A nanobody against a helical surface of Nocardia RNA polymerase subunit beta

The surface covered by this nanobody lay mainly on two helical stretches of its target, a sequence from the Nocardia DNA-directed RNA polymerase subunit beta. Both stretches mixed alanines with long, charged side chains, and nearby loops added acidic residues.

Target sequence: MSIDCAAYGIQQTPGRETHFSATRSAASTRYVGTYRSDHGLPAEIDPATGRVAIRAGAIVGFMVPAALGARLRAALERAGEGGGPILAHTRSQTWTFLAQRDSSTDDITARTRRWWRARVSVLTANALIGLPCAGTIDAGRRVWIVAPHSCLRPATSTVIAALDEILSEGMAQ

Starting nanobody: QLQLVESGGGLVQAGGSMRLSCAASRNGKNRIMGWHRQAPGKQRELVAKIFGDTTTYADSVKGRFTISRDNTKNTVYLQMNSLKVEDTAVYYCAAFSFLEVQWYWGQGTQVTVSS

The predicted pose of the binder on its target:
């Protein structure tokens, strides 16, 4: 039996394309399949751009500056909560941690306002999160710092607690 | 320094119940906290962990032990029911600090389950 992905969120259902759009590549289609089947990421092809993405909802993205991201990654790993997927935006030096939602939208939104000075953004409410897709025109724009190996992801409450502690004490007065 | 103080250990008969408490010296809402145990001659093993709304249990204690947290008191609890002789061990509270990037341990409390 595989690892119990249900403990971390909704089991992936087969993807459905909702309408025809710009040209799809074989690579994009294969990546959507792999992300859905192997990693429980509800990937889709954005009909406006043809790019592989997920819509935030059950999966939440925590966008942080790369330096803070490296610190957060190391702390999560030391705590035994590491190994979750982390992608980088290659031009902005920004990392995005993908987390499984277990926190209310209000709780997440309150954190976004509190963390603004630290340049932390939280992607929710159907925001698109582009995923790496080698062999396409978008190759190299996003890369995995930590690639998904399974469906395991930290809970949003885990990432929130880590960031609150790191930022509150580091930014106190 | 984060300090952890366990209490609630002692002697109990098999089939009985016991509740352990661990108080942390600093506020740290939603901090990773948990219980490990070490029986004589054995390696320390995870018993239960709580982080956010997520709890984790060793297979040997699932259904018998419950970890819970009172954030207003910075205290985590381990309710141990249907105790067995093999539950005899020193129980250690543990907590992780994301700021200092390290684990902190209590001094341990002895739990002895007699037959």
């Amino acid at each position: 039996m595989s690892i119990d992905c249900a403990a971390y969120g909704i089991q992936q259902t087969p993807g459905r394309e909702t309408h025809f759009s710009a040209t799809r590549s074989a690579a994009s289609t294969r990546y959507v399949g792999t992300y859905r089947s192997d990693h429980g990421l509800p990937a889709e092809i954005d009909p406006a751009t043809g790019r592989v993405a997920i819509r935030a909802g059950a999966i939440v993205g925590f966008m942080v500056p790369a330096a803070l991201g490296a610190r957060l990654r190391a702390a999560l790993e030391r705590a035994g909560e590491g190994g979750g997927p982390i992608l980088a935006h290659t031009r902005s030096q920004t990392w995005t941690f993908l987390a499984q939602r277990d926190s209310s939208t209000d709780d997440i939104t309150a954190r976004t306002r509190r963390w603004w000075r630290a340049r932390v953004s939280v992607l929710t409410a159907n925001a698109l999160i582009g995923l790496p897709c080698a062999g396409t025109i978008d190759a190299g724009r996003r890369v995995w710092i930590v690639a998904p190996h399974s469906c395991l992801r930290p809970a949003t409450s885990t990432v929130i607690a880590a960031l609150d502690e790191i930022l509150s004490e580091g930014m106190a007065q | 320094q984060l300090q952890l103080v366990e209490s609630g250990g002692g002697l109990v008969q098999a089939g009985g119940s016991m509740r352990l408490s661990c108080a942390a010296s600093r506020n740290g809402k939603n901090r990773i906290m948990g219980w490990h145990r070490q029986a004589p001659g054995k390696q320390r093993e995870l018993v239960a962990k709580i982080f956010g709304d997520t709890t984790t249990y060793a297979d040997s204690v699932k259904g018998r032990f419950t970890i819970s947290r009172d954030n207003t008191k910075n205290t985590v609890y381990l309710q141990m029911n249907s105790l067995k002789v093999e539950d005899t061990a020193v129980y250690y509270c543990a907590a992780f600090s994301f700021l200092e990037v390290q684990w902190y341990w209590g001094q341990g409390t002895q739990v002895t389950v007699s037959s």

Numbering runs sequentially along each chain and follows no antibody scheme. All structures and changes in binding described here were computed predictions, not experimental observations.

At the start, the nanobody's CDR3 loop spanned both helices. Its Phe96, Val101 and Trp103 covered the patch formed by target Ala75, Arg78 and Ala79, while its Ser97, Phe98 and Leu99 gathered around target Glu165. In CDR2, Lys49 formed a salt bridge with target Glu81. Each design was made from, and compared with, the best sequence so far, called the parent. All mutations were in the nanobody.

1. L99K ranked about level with the parent and was not kept. Leu99 had rested against target Glu169 and made a backbone hydrogen bond to Glu165. Lysine preserved the packing but lost the hydrogen bond, and its positive charge found no salt bridge with either glutamate.

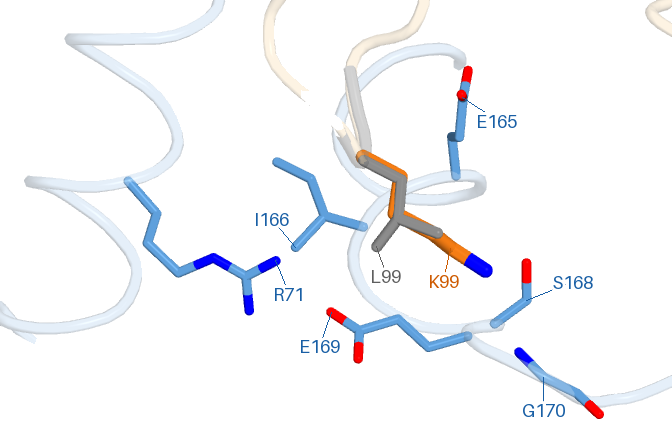
L99K, with the old side chain gray, the new one orange, and target residues including Glu165 and Glu169 blue. Throughout, dashed lines are the polar contacts of just the one model drawn; the text goes by what most predictions agree on, which may be fewer bonds.

2. With W103M, the modelled interface deteriorated sharply. Trp103 had lain against target Ala79 and hydrogen-bonded to the backbone of Arg78. The mutant could not be placed reliably, but methionine has neither a broad ring nor a side-chain hydrogen-bond donor, which probably explained the loss.

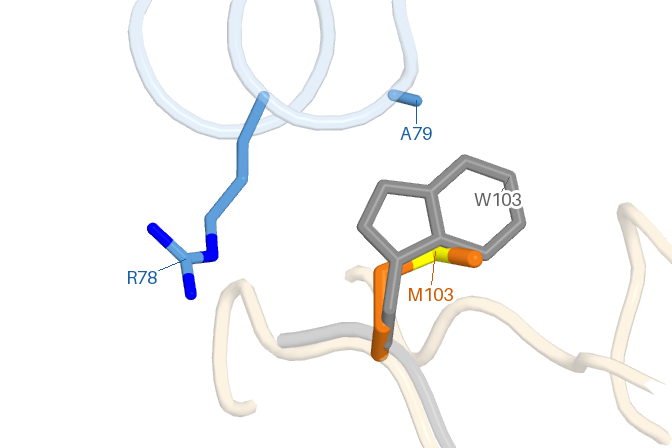
W103M beside target Arg78 and Ala79.

3. V101L+W103M was far inferior by the score. Val101 had contacted target Ala75 and Arg78, but no dependable structure showed what leucine did there. Since W103M alone had caused a large decline, no separate harm could be assigned to V101L.

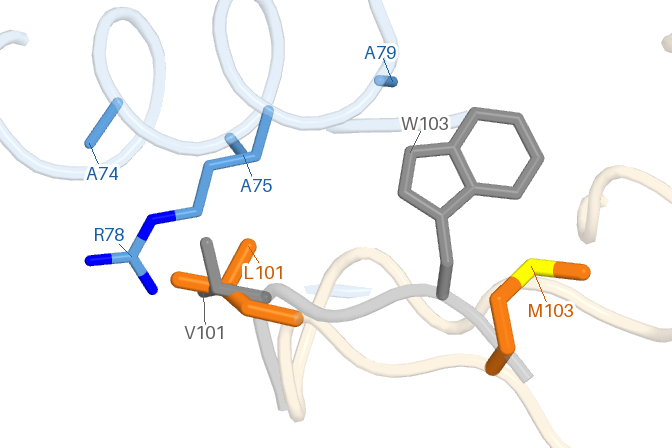
V101L+W103M with target Ala74, Ala75, Arg78 and Ala79.

4. F96W ranked lower than the parent. The Phe96 ring had fitted against target Ala75, Arg78 and Ala79, where small alanines allow a close approach to the helix. The larger indole may not have fitted the same space, although the mutant's position was too uncertain to confirm this.

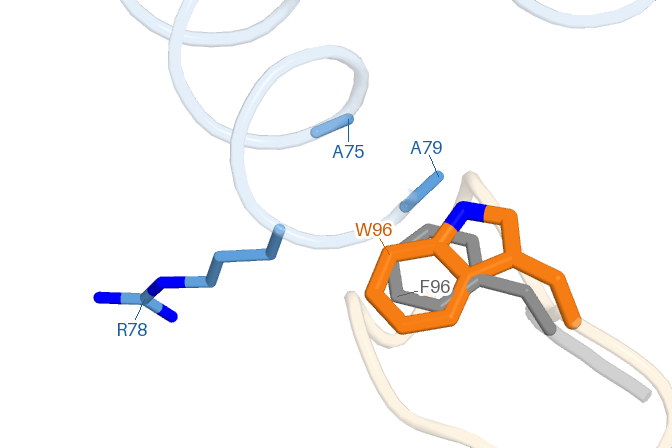
F96W facing target Ala75, Arg78 and Ala79.

5. F51V improved the modelled interface greatly, and this design became the parent. In CDR2, Phe51 had pressed against target Glu81, Thr158 and Ala161, whereas valine only grazed Ser157, Thr158 and Ala161. Nanobody Asn30 and Phe98 gained packing against target Ala161, although Phe98 lost its contact with Ala75 and its backbone hydrogen bond to Glu165. Removing the bulky ring plausibly let the neighbouring loops settle better against the helix.

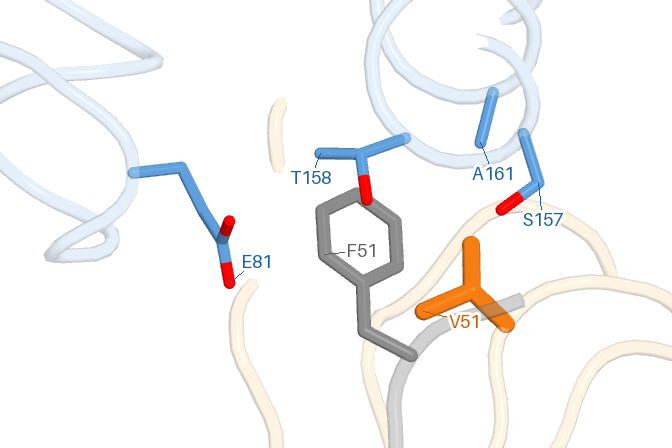
F51V near target Glu81, Ser157, Thr158 and Ala161.

6. R31H+T54S was superior by the score, and both mutations were carried forward with F51V. In CDR1, Arg31 had made no lasting contact, but histidine hydrogen-bonded to target Glu165. In CDR2, Thr54 had merely brushed target Asp102 and Ser157, while serine hydrogen-bonded to Asp102. Both new side chains can donate hydrogen bonds to carboxylates, a likely source of the gain, but their contributions could not be separated.

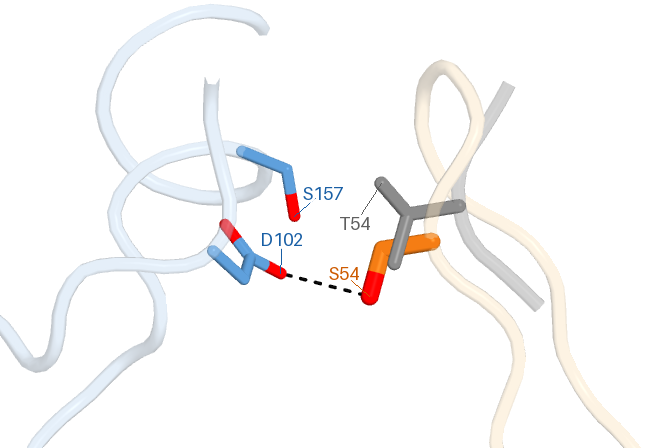
T54S with target Asp102 and Ser157.

7. N30S+S97R left the ranking essentially unchanged, so the parent stayed. Arg97 packed against target Glu165 and formed a salt bridge in place of the serine's hydrogen bond. Ser30, however, lost the contacts of Asn30 with target Ala161 and Glu165. Elsewhere, nanobody His31 reached target Ser157 and Thr158, while Ser54 lost its bond to Asp102. Gains and losses may have cancelled.

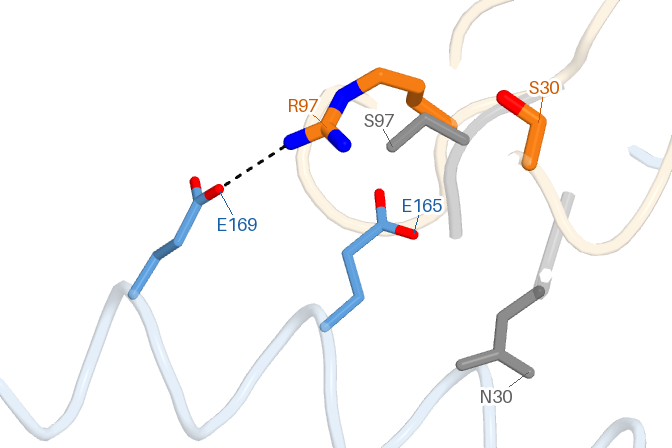
N30S+S97R near target Glu165 and Glu169, with the parent superimposed on the new pose.

8. F98M ranked far lower. In this parent, Phe98 lay across target Ala161, Ala162 and Glu165 and made a backbone hydrogen bond to Glu165. Methionine lost that bond and the Ala161 contact, and packing also thinned at nanobody Asn30, Val51 and Phe96. New hydrogen bonds from Asn30 and Ser54 did not compensate, suggesting that the rigid ring helped to seat the wider interface.

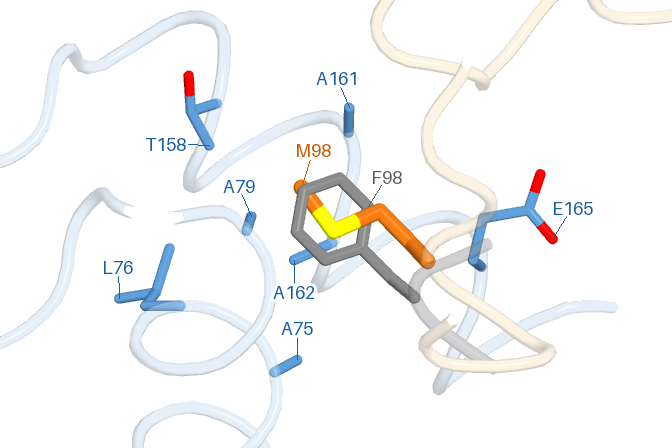
F98M among target residues including Ala161, Ala162 and Glu165.

9. S97K+V101L was inferior to the parent by the score. Lys97 gave up the serine's hydrogen bond to target Glu165 and found no stable partner. Leu101 still touched target Ala75 and Arg78 and added a backbone hydrogen bond to Arg78. Despite some gains elsewhere, nanobody Phe96 lost contact with target Ala75, as did Val51 with Thr158. Either mutation might have disturbed this packing.

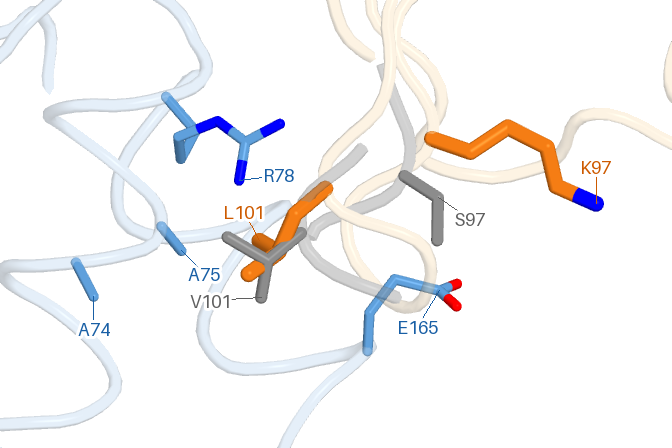
S97K+V101L with target Ala74, Ala75, Arg78 and Glu165.

10. G28V+V101A made no appreciable difference to the score and was set aside. Position 28, in CDR1, had no persistent contact before or after. Ala101 still met target Ala75 but no longer reached Arg78, and nanobody Leu99 gained a backbone hydrogen bond to target Arg71. The full bulk of valine therefore seemed dispensable at position 101.

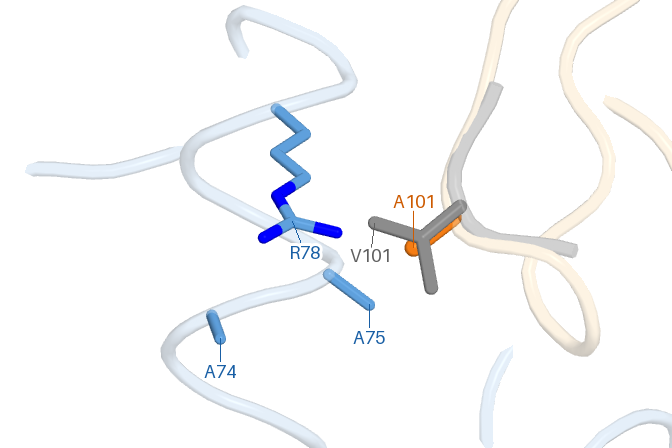
V101A beside target Ala74, Ala75 and Arg78.

11. F96P caused the modelled interface to deteriorate severely. Proline retained the contact with target Ala79 but lost those with Ala75 and Arg78, and the nanobody shifted. Its His31 gained hydrogen bonds to target Thr158, while Asn30 lost its packing and Ser54 its bond to Asp102. Proline both removes the aromatic surface and constrains the backbone, and either effect could have unseated CDR3.

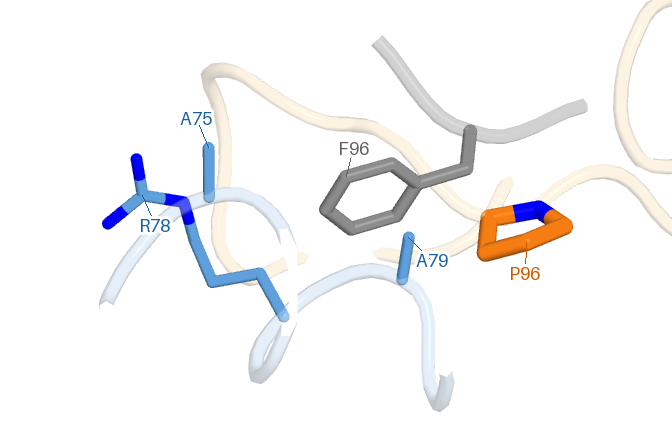
F96P with target Ala75, Arg78 and Ala79.

12. F96L+V101E ranked far below the parent. The original residues had together covered target Ala75, Arg78 and Ala79, and the mutant yielded no trustworthy arrangement. Leucine may have been a poor substitute for a flat ring, or glutamate may have been costly beside nonpolar Ala75, even with an arginine nearby.

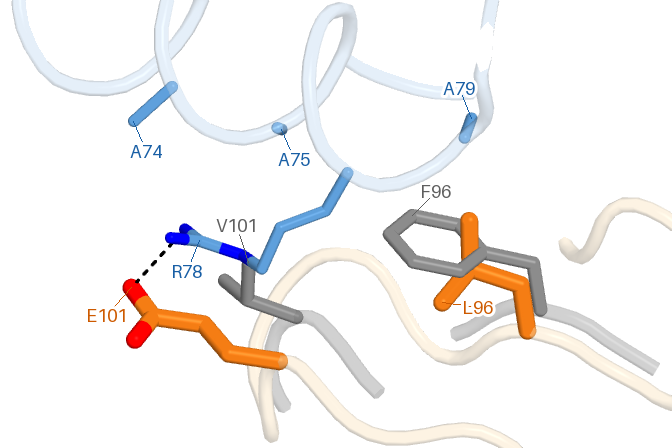
F96L+V101E near target Ala74, Ala75, Arg78 and Ala79.

13. S97G was comparable to the parent by the score and was not adopted. Glycine lost the hydrogen bond to target Glu165, and nanobody Glu100 came close to that same negative charge. These contacts did not explain the unchanged rank, but the result implied that the serine's bond contributed little.

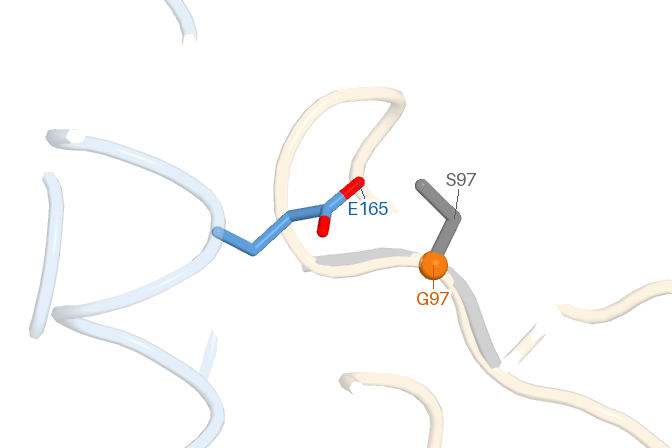
S97G beside target Glu165.

14. V51Y+F96S proved greatly inferior by the score. Val51 had touched target Thr158, and Phe96 the patch around Ala75, but the new contacts could not be established. Tyrosine restored a ring where phenylalanine had fared poorly, and serine removed one where other replacements had ranked lower, so both mutations were suspect.

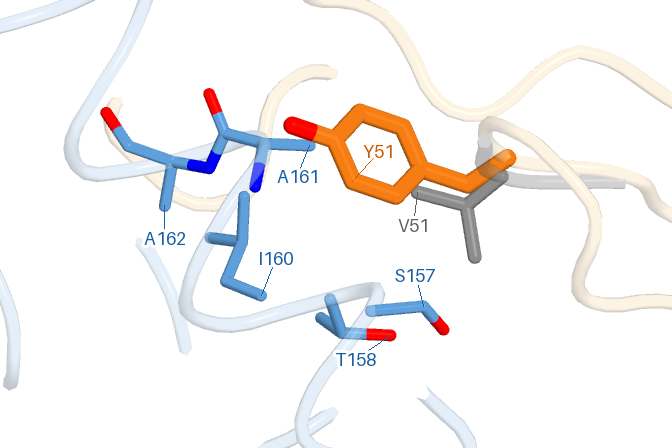
V51Y near target Ser157, Thr158 and Ala161, with the variant superimposed on the parent's pose.

15. After I32L+L99I, the ranking held about steady and the parent was retained. In CDR1, Ile32 had packed against target Glu81, whereas leucine only skimmed Ala79 and Glu165. Ile99 met target Glu165 and Glu169 just as Leu99 had. Nanobody His31 took over the packing of Asn30 against Ala161 and Glu165, so contacts appeared to be redistributed with little net effect.

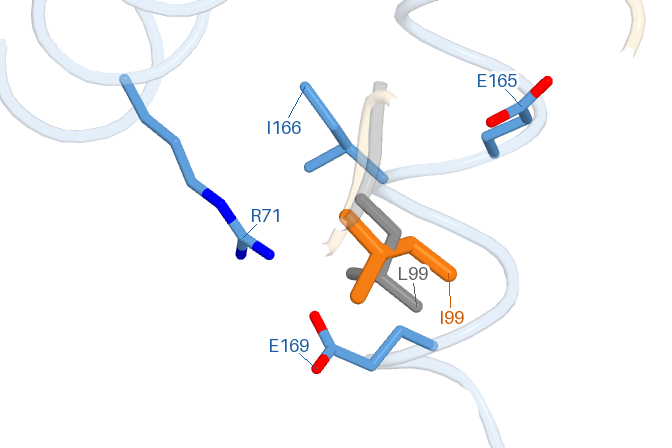
L99I with target Arg71, Glu165, Ile166 and Glu169.

16. With H31V+V51T, the modelled interface deteriorated greatly. Val31 could not replace the histidine's hydrogen bond to target Glu165. Thr51 contacted target Ser157 and Thr158 and made a backbone hydrogen bond to Ser157. Nanobody Phe98 gained contacts with target Ala75, Leu76 and Ala79, while Phe96 lost Ala75. The missing histidine bond was a plausible cause, but a cost from the more polar Thr51 could not be excluded.

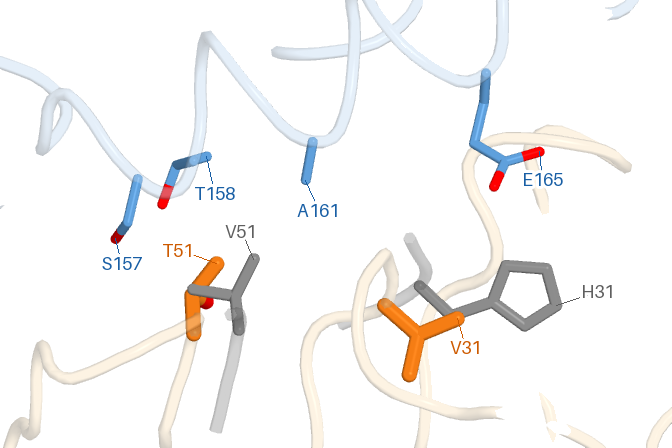
H31V+V51T with target Ser157, Thr158, Ala161 and Glu165.

The best overall was design 6, carrying R31H+F51V+T54S. It ranked far higher than the starting nanobody, and its interface was predicted with confidence.

Final nanobody: QLQLVESGGGLVQAGGSMRLSCAASRNGKNHIMGWHRQAPGKQRELVAKIVGDSTTYADSVKGRFTISRDNTKNTVYLQMNSLKVEDTAVYYCAAFSFLEVQWYWGQGTQVTVSS

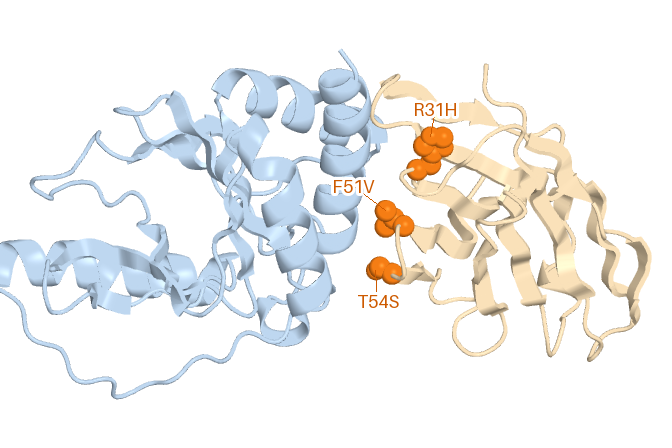
The whole final complex, with the target pale blue, the nanobody pale orange, and the side chains changed by R31H+F51V+T54S as orange spheres.

Against this target, the predictions favored aromatic CDR3 side chains laid over the alanine-rich helices: Phe96 on target Ala75, Arg78 and Ala79, Phe98 on Ala161, Ala162 and Glu165, and Trp103 on Ala79 with a hydrogen bond to the Arg78 backbone. Position 51, beside target Thr158, was better served by compact valine. His31 and Ser54 were favored as a pair, offering hydrogen bonds to target Glu165 and Asp102. The salt bridge from Lys49 to target Glu81 persisted, although its importance was never tested.

Nanobody positions 97, 99 and 101 tolerated some substitutions, but designs adding positive charge at 97 or 99 brought no predicted gain in binding, despite the acidic surface. The changes to avoid, by these predictions, were replacing any of the three interface aromatics, even with a larger ring at 96, placing a bulky ring at 51, and exchanging His31 and Val51 together for valine and threonine.